Sequence changes in a nanobody against Tsukamurella DNA gyrase subunit A

The target is DNA gyrase subunit A from Tsukamurella, possibly a single domain of it: MTGRDPWITLEQQRARRDILVAIAEAMDHHRDVLEIMFAADDIDGAVAELQARYGWTAHQAAAVTDLQWRRLPRVERERITTALGDLTAEIARVEAEQHNLREL

The starting binder is a nanobody, numbered sequentially along its chain: QVQLQESGGGLVQAGGSLRLSCKASGIDFDYTFTTWYRQAPGKERELVALIFSPRVPTTVDSVKGRFTISRDNVQNTVYLEMNNLKPEDTAVYYCNAWDVLGNKDYWGQGTQVTVSS

In silico complex, binder last:
Amino acid sequence: MTGRDPWITLEQQRARRDILVAIAEAMDHHRDVLEIMFAADDIDGAVAELQARYGWTAHQAAAVTDLQWRRLPRVERERITTALGDLTAEIARVEAEQHNLREL
Amino acid sequence: QVQLQESGGGLVQAGGSLRLSCKASGIDFDYTFTTWYRQAPGKERELVALIFSPRVPTTVDSVKGRFTISRDNVQNTVYLEMNNLKPEDTAVYYCNAWDVLGNKDYWGQGTQVTVSS
């Protein structure tokens, strides 16, 4: 039983989805992301290049750079994709509820 | 089982300082977004500060310059250092941890902060 906290606003849910999207995008471009990491002098430089390349926020870039290598095998990647799908569905449901309330 | 425990609340005079702690136990939460919320009597719960990476702390405008959020990955603890406290800061402070990869929320029980004039 998860995801039933009324104190997590729609805006926050969208920010969380954006984090998971960035992680999924990084996994799809893992060779480019890894190349950027190895080319950088320090973590600040890597983050700046990732943000410039992918348009990520600071929080998104931090989530990508702090992603553990153990999350890269297929089963672990599928758990991330599942989490993204679940959150996306919940956001859509909440948006539909808010639209219906505005329509009387 | 996963537990979050807030501590460090109490009664303090205006202008004083407190340091809140949020310690996670049960499961290693090294990949979580931790958020401090507060709720004053009769008001909605509001976000105060959040952190994921120690390099990217975030506070809301109303407490910027007075509150500092930090993370100690060895202790598995997130801190909220509150300085120059005002009566308006009186509230129950709650710690939330969002497990990013599992998309799950965990909440602490809350700790009371009371700022007298």
């Amino acid at each position: 039983m998860t995801g039933r906290d009324p104190w997590i606003t729609l805006e926050q849910q969208r920010a969380r989805r954006d984090i998971l999207v960035a992680i999924a995008e990084a996994m799809d471009h893992h060779r480019d992301v890894l190349e950027i990491m190895f080319a950088a002098d320090d973590i600040d430089g890597a983050v700046a290049e990732l943000q410039a390349r992918y348009g990520w926020t600071a929080h998104q870039a931090a989530a990508v750079t702090d992603l553990q290598w153990r999350r890269l095998p297929r089963v672990e990647r599928e758990r991330i994709t599942t989490a993204l799908g679940d959150l996306t569905a919940e956001i859509a449901r909440v948006e539909a509820e808010q639209h219906n309330l505005r329509e009387l | 089982q996963v537990q979050l425990q807030e501590s460090g609340g109490g009664l303090v005079q205006a202008g004083g300082s407190l340091r809140l702690s949020c310690k996670a136990s049960g499961i290693d939460f090294d990949y979580t977004f931790t958020t401090w919320y507060r709720q004053a009597p009769g008001k909605e719960r509001e976000l105060v500060a959040l952190i994921f990476s120690p390099r990217v702390p975030t506070t809301v405008d109303s407490v910027k310059g007075r509150f500092t959020i930090s993370r100690d990955n060895v202790q598995n603890t997130v801190y909220l250092e509150m300085n120059n406290l005002k009566p308006e800061d009186t509230a129950v402070y709650y710690c939330n941890a969002w497990d990013v990869l599992g998309n799950k929320d965990y909440w602490g029980q809350g700790t009371q902060v009371t700022v007298s004039s």

All structures and outcomes described here are computational predictions, and none has been checked by experiment.

Round 1. D30S+N103R reduces predicted binding relative to the starting design, which remains the template. In CDR1, S30 gives up the hydrogen bond to target Q68. In CDR3, R103 stays against target A83 and adds a salt bridge to D86, which apparently does not offset the losses.

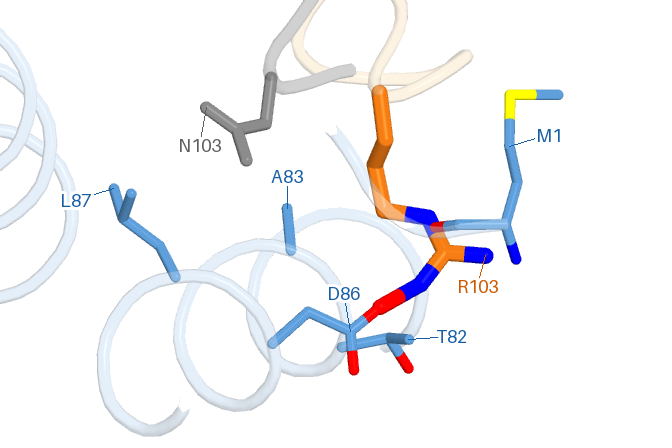
N103R beside target T82, A83, D86 and L87, with the old side chain in gray, the new one in orange and target residues in blue. Throughout, dashed lines are the polar contacts of just the one model drawn; the discussion ignores those that don't recur across predictions.

Round 2. N103D underperforms the template in silico. The aspartate loses the contact with target A83 and sits near target D86, so repulsion between the two acids is a likely cause.

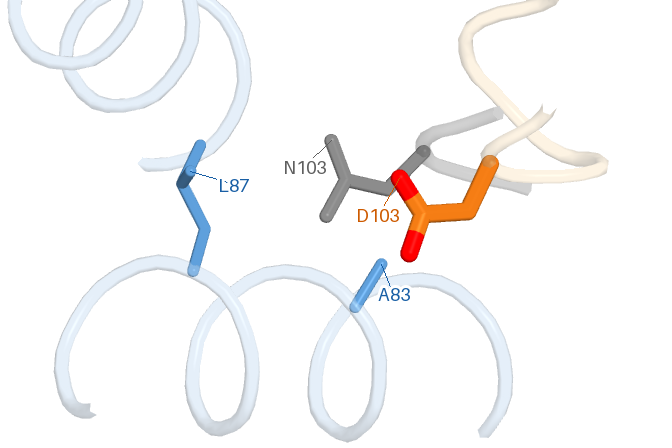
N103D with target A83 and L87.

Round 3. W98Y leaves predicted binding essentially unchanged and is not adopted. The CDR3 tryptophan spans target R16, I19 and L20, whereas the smaller tyrosine reaches only R16. Gains elsewhere, including a salt bridge from binder D30 to target R70, may compensate.

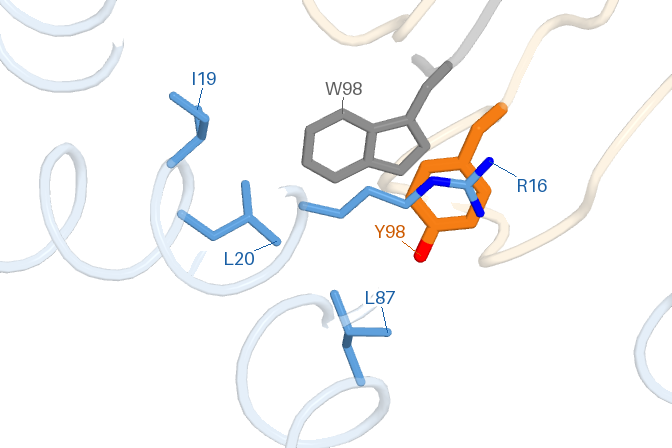
W98Y with target R16, I19 and L20.

Round 4. With F52S, predicted binding is about the same, and the template stands. The CDR2 ring lies across target A62, A63 and D66, while serine instead hydrogen-bonds to target H59, seemingly an even trade.

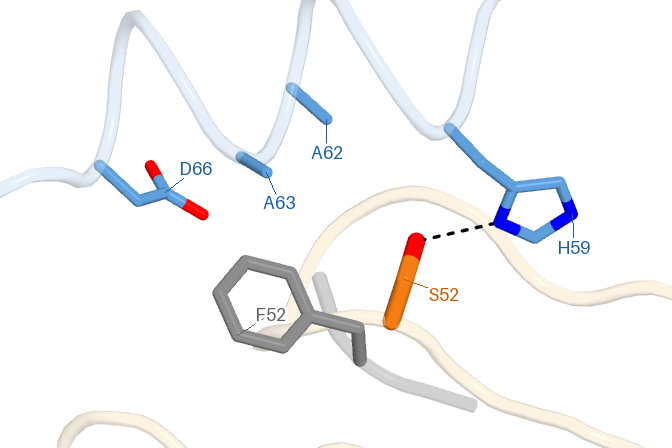
F52S with target H59, A62, A63 and D66.

Round 5. N96I improves predicted binding and enters the template. This CDR3 position loses its hydrogen bond to target R16 and only grazes D5, so its own contacts do not explain the gain. The benefit may be indirect, as binder R45 forms a salt bridge to target D5 and binder S53 a hydrogen bond to target D66.

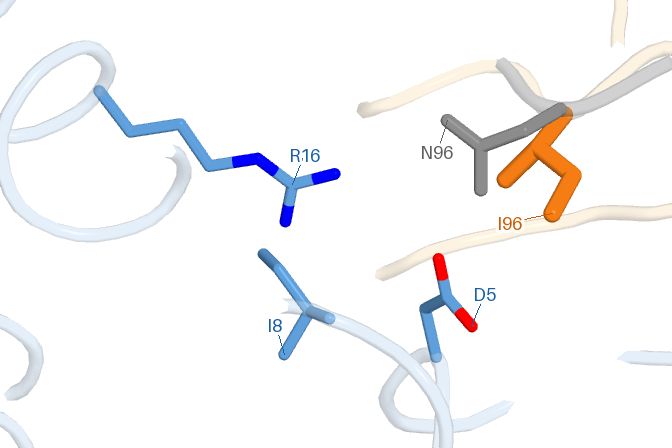
N96I with target D5, I8 and R16.

Round 6. D28Y+P54Y makes predicted binding far weaker. In CDR1, D28 forms salt bridges with target R70 and R71, while the neutral tyrosine finds no lasting partner. Position 54 makes no stable contact either way. The lost charge pairing is a plausible cause, although removing proline could also alter the CDR2 loop.

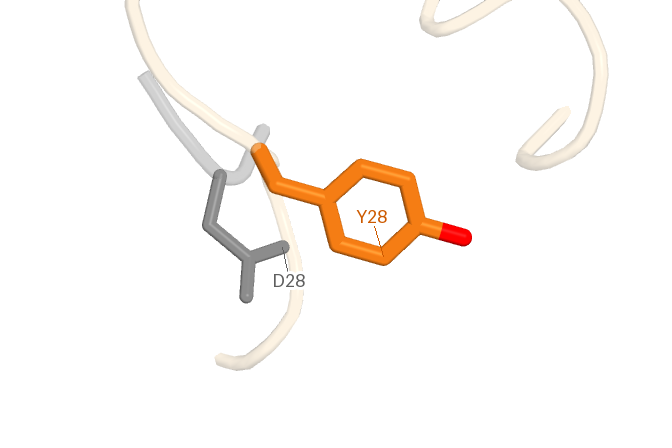
D28Y, with the old binder overlaid on the new pose and no target residue near enough to draw.

Round 7. Y31G+L50T underperforms by a wide margin in silico. Binder Y31 rests against target I23, D66 and L67 and hydrogen-bonds to the A63 backbone, none of which glycine preserves. In CDR2, T50 loses the leucine's contact with target H59, and the binder shifts position. Losing the aromatic anchor probably matters, but the two changes are not separated.

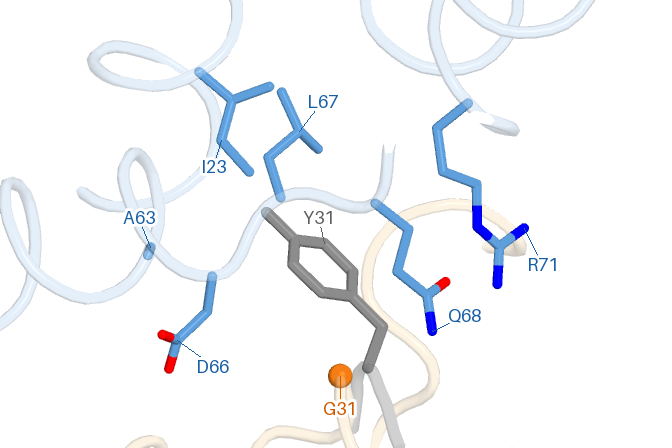
Y31G with target I23, A63, D66 and L67.

Round 8. For Y31N+L101R, predicted binding is sharply reduced. N31 exchanges the tyrosine's contacts for hydrogen bonds to target Q68 and R71. In CDR3, R101 loses the leucine's contact with target I80 and pairs with E76, but lies close to target R70, R71 and R79. Both repulsion and lost nonpolar contact may contribute.

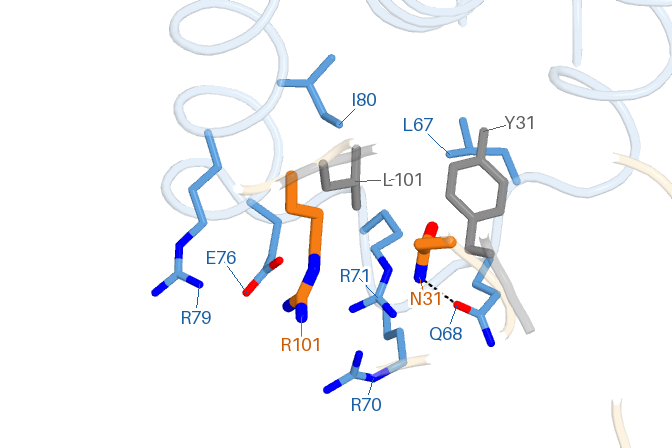
Y31N+L101R with target Q68, R70, R71, E76, R79 and I80.

Round 9. R55G+D105N greatly weakens predicted binding. Glycine removes the CDR2 arginine's contact with target I43, its hydrogen bond to T65 and its salt bridge to D66. In CDR3, N105 lets go of target G3, R4 and D5, and a hydrogen bond replaces the salt bridge to R16. The binder also moves, perhaps because two separate charge pairs disappear together.

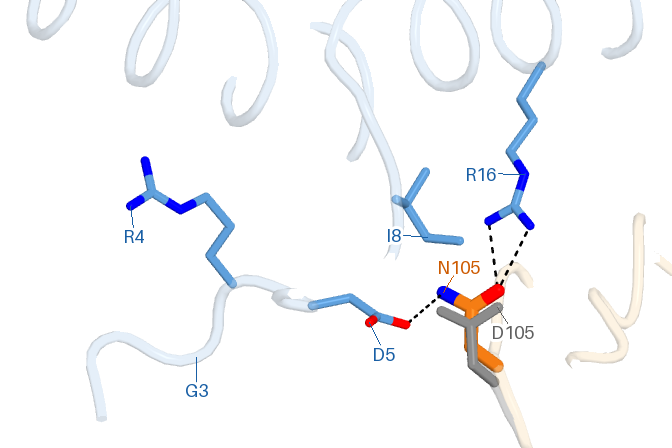
D105N with target G3, R4, D5 and R16.

Round 10. S53Y strongly underperforms the template in silico. The small CDR2 serine hydrogen-bonds to target D66, which tyrosine merely brushes. Nearby, binder R55 loses contact with target I43, suggesting that the bulky ring disturbs the loop's fit.

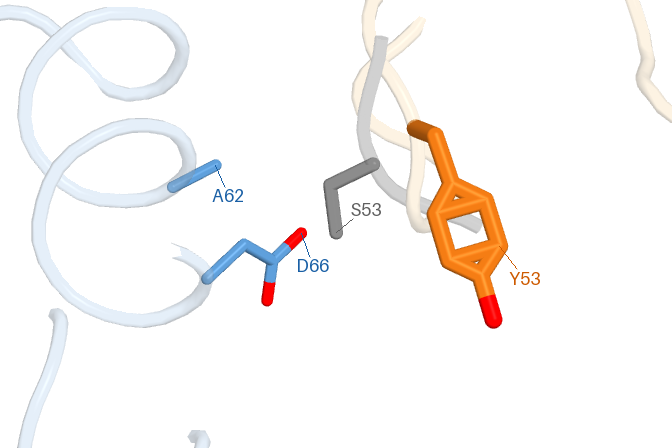
S53Y with target A62 and D66.

Round 11. F33W+L101F outperforms the template in silico, and both changes are carried forward. In CDR1, F33 only skims target H59, whereas W33 lies against both I19 and H59. F101 keeps the leucine's contacts with target R71 and I80 and adds M27, L67, E76 and R79. The larger aromatic groups appear to fill these helical surfaces better, though neither can be credited alone.

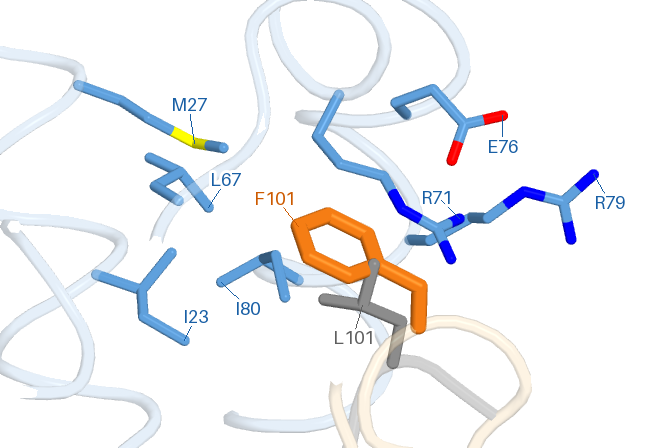
L101F with target M27, L67, R71, E76, R79 and I80.

Round 12. With F52N+F101H, predicted binding is much weaker. N52 trades contact with target A63 for a hydrogen bond to H59. H101 bonds to the target A63 backbone but abandons M27, E76, R79 and I80. Since position 52 tolerates serine in an earlier template, the smaller, more polar ring at 101 is the likelier cause.

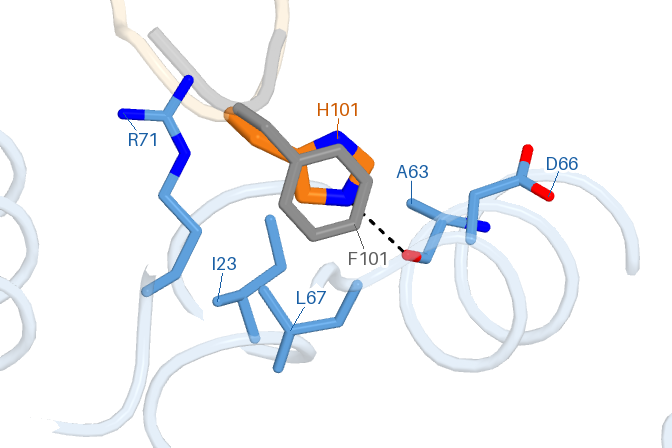
F101H with target A63, D66, L67 and R71, the old binder overlaid on the new pose.

Round 13. R55Y reduces predicted binding. Tyrosine retains the contact with target I43 but loses the hydrogen bond to T65 and the salt bridge to D66. This suggests that the arginine's charged tip supplies something that bulk alone cannot.

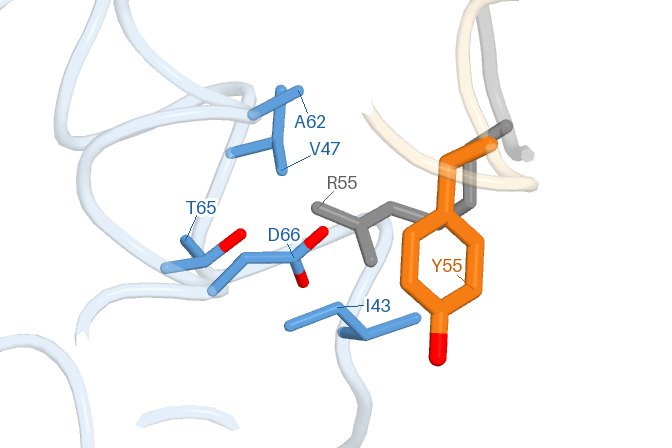
R55Y with target I43, T65 and D66.

Round 14. L50D performs on a par with the template in silico and is not kept. Leucine at this point makes only glancing contact with target Q12 and H59, and aspartate only with H59. Such a peripheral position may explain why a charge is tolerated.

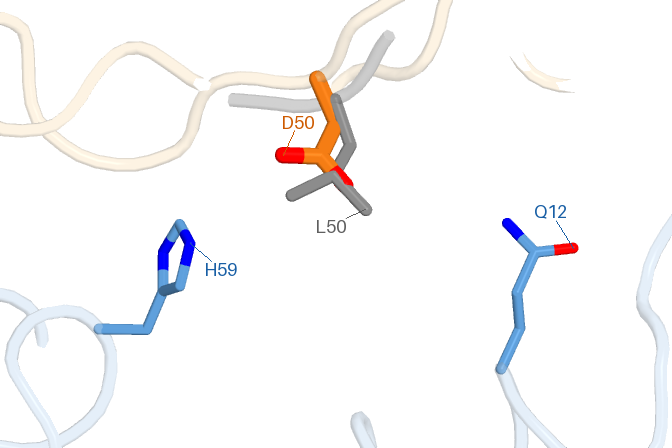
L50D with target Q12 and H59.

Round 15. P54L+I96R gives weaker predicted binding. In the current template, I96 nestles against target W7 and I8. Arginine replaces these contacts with a salt bridge to target D5 but approaches the like-charged R16, which may outweigh the gain. L54 loses only a faint contact with target D66, though an effect on loop shape is possible.

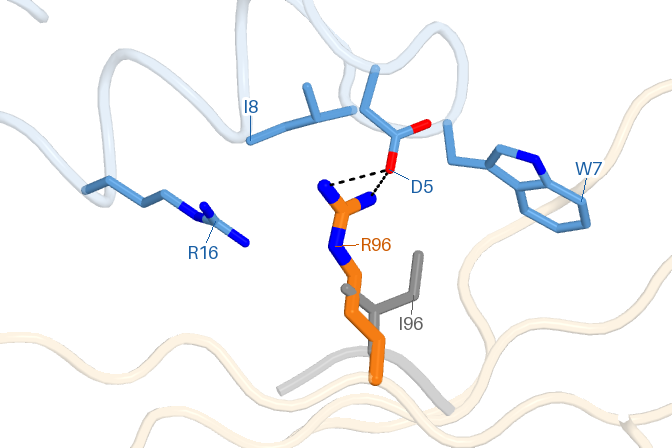
I96R with target D5, W7, I8 and R16.

Round 16. R55Y+I96V underperforms in silico. Y55 loses the arginine's hold on target I43, T65 and D66, and the shorter V96 no longer reaches target W7 or I8. Because R55Y alone already reduces predicted binding, the valine's share is uncertain.

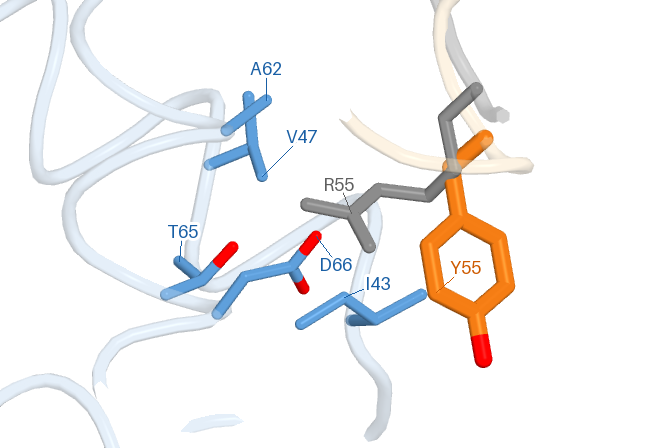
R55Y with target I43, V47, A62, T65 and D66.

Round 17. After I96F, predicted binding is roughly unchanged, so isoleucine stays. Phenylalanine keeps contact with target I8 but not W7, while framework W107 of the binder gains a hydrogen bond to target D5. The site seems able to accept a larger nonpolar group.

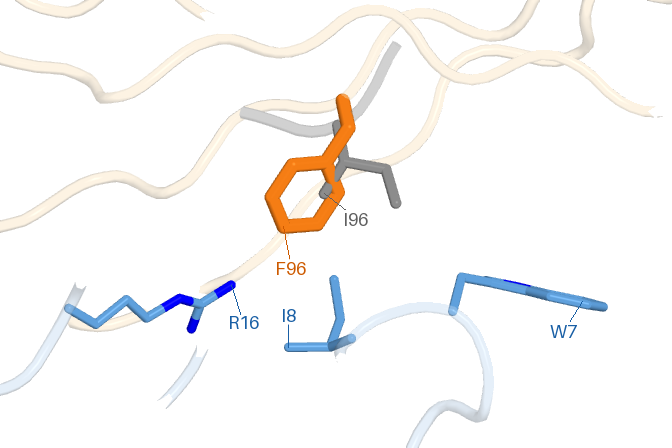
I96F with target W7, I8 and R16.

Round 18. F52S+I96L lowers predicted binding. S52 loses contact with target A63, and L96 leaves target W7 and scarcely reaches I8 and R16. Leucine's different branching may suit this site poorly. However, S52 also lacks the hydrogen bond to target H59 seen in round 4, so either change could be responsible.

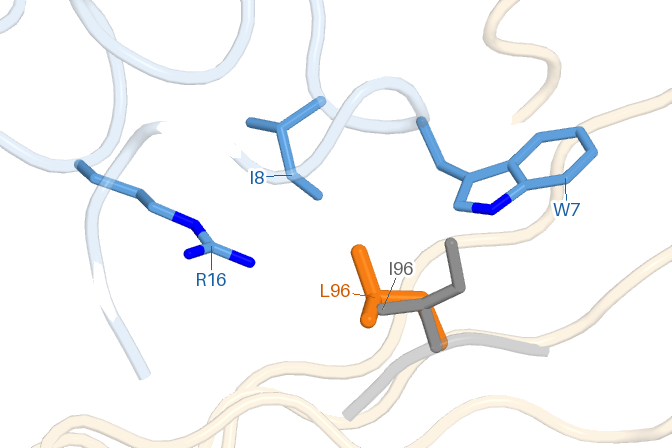
I96L with target W7, I8 and R16.

Round 19. With Y31A+N103A, predicted binding is reduced. A31 loses the tyrosine's contacts with target I23, D66 and L67 and its bond to the A63 backbone, while A103 hardly reaches target A83. Both shortened side chains presumably leave useful surface uncovered.

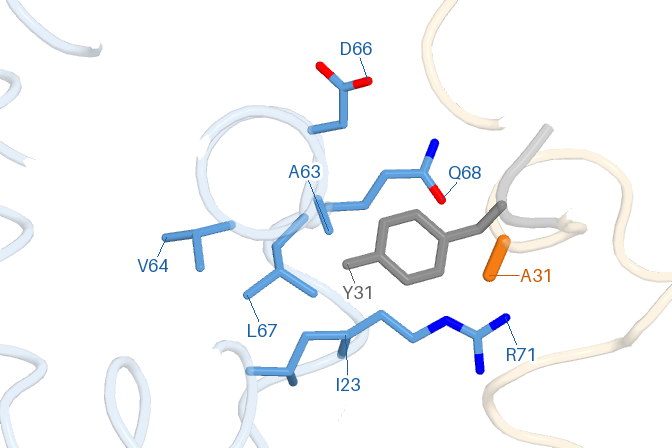
Y31A with target I23, A63, D66 and L67.

The best design overall is the template from round 11, F33W+N96I+L101F, which far outperforms the starting nanobody in silico and has a confidently predicted interface: QVQLQESGGGLVQAGGSLRLSCKASGIDFDYTWTTWYRQAPGKERELVALIFSPRVPTTVDSVKGRFTISRDNVQNTVYLEMNNLKPEDTAVYYCIAWDVFGNKDYWGQGTQVTVSS

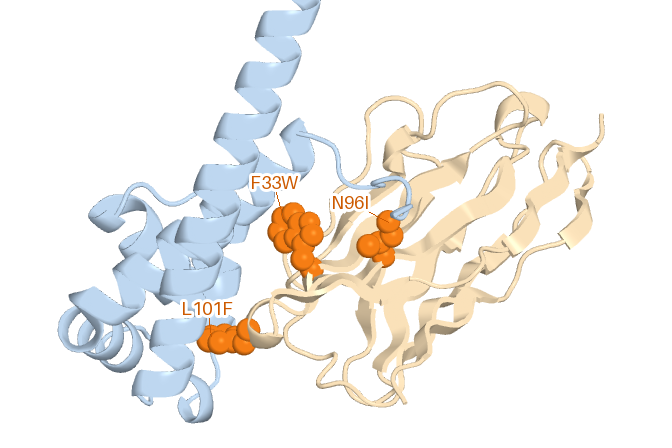
The final complex, with the target in pale blue, the binder in pale orange and the side chains of F33W+N96I+L101F as orange spheres.

Against this target, the predictions favor aromatic side chains on the helices. Binder F101 covers the target patch around M27, L67 and I80, binder W33 meets target I19 and H59, and binder Y31 lies on target I23 and L67, although the evidence for all three comes from paired changes. Binder position 96 is best served by isoleucine or phenylalanine near target I8. Around these nonpolar contacts, the favored design matches charges, pairing binder D28 with target R70 and R71, binder R55 with target D66, and binder D105 with target R16. The small binder S53 adds a hydrogen bond to target D66.

The predictions tolerate L50D, F52S and W98Y individually in the templates where they are tried. They disfavor tyrosine at binder position 53 or 55 and aspartate at 103, along with designs that remove the ring at 31, neutralize the paired charges, or place arginine at 96 or 101 beside the target's own arginines. A new hydrogen bond or salt bridge is no assurance of stronger predicted binding when it displaces nonpolar contact.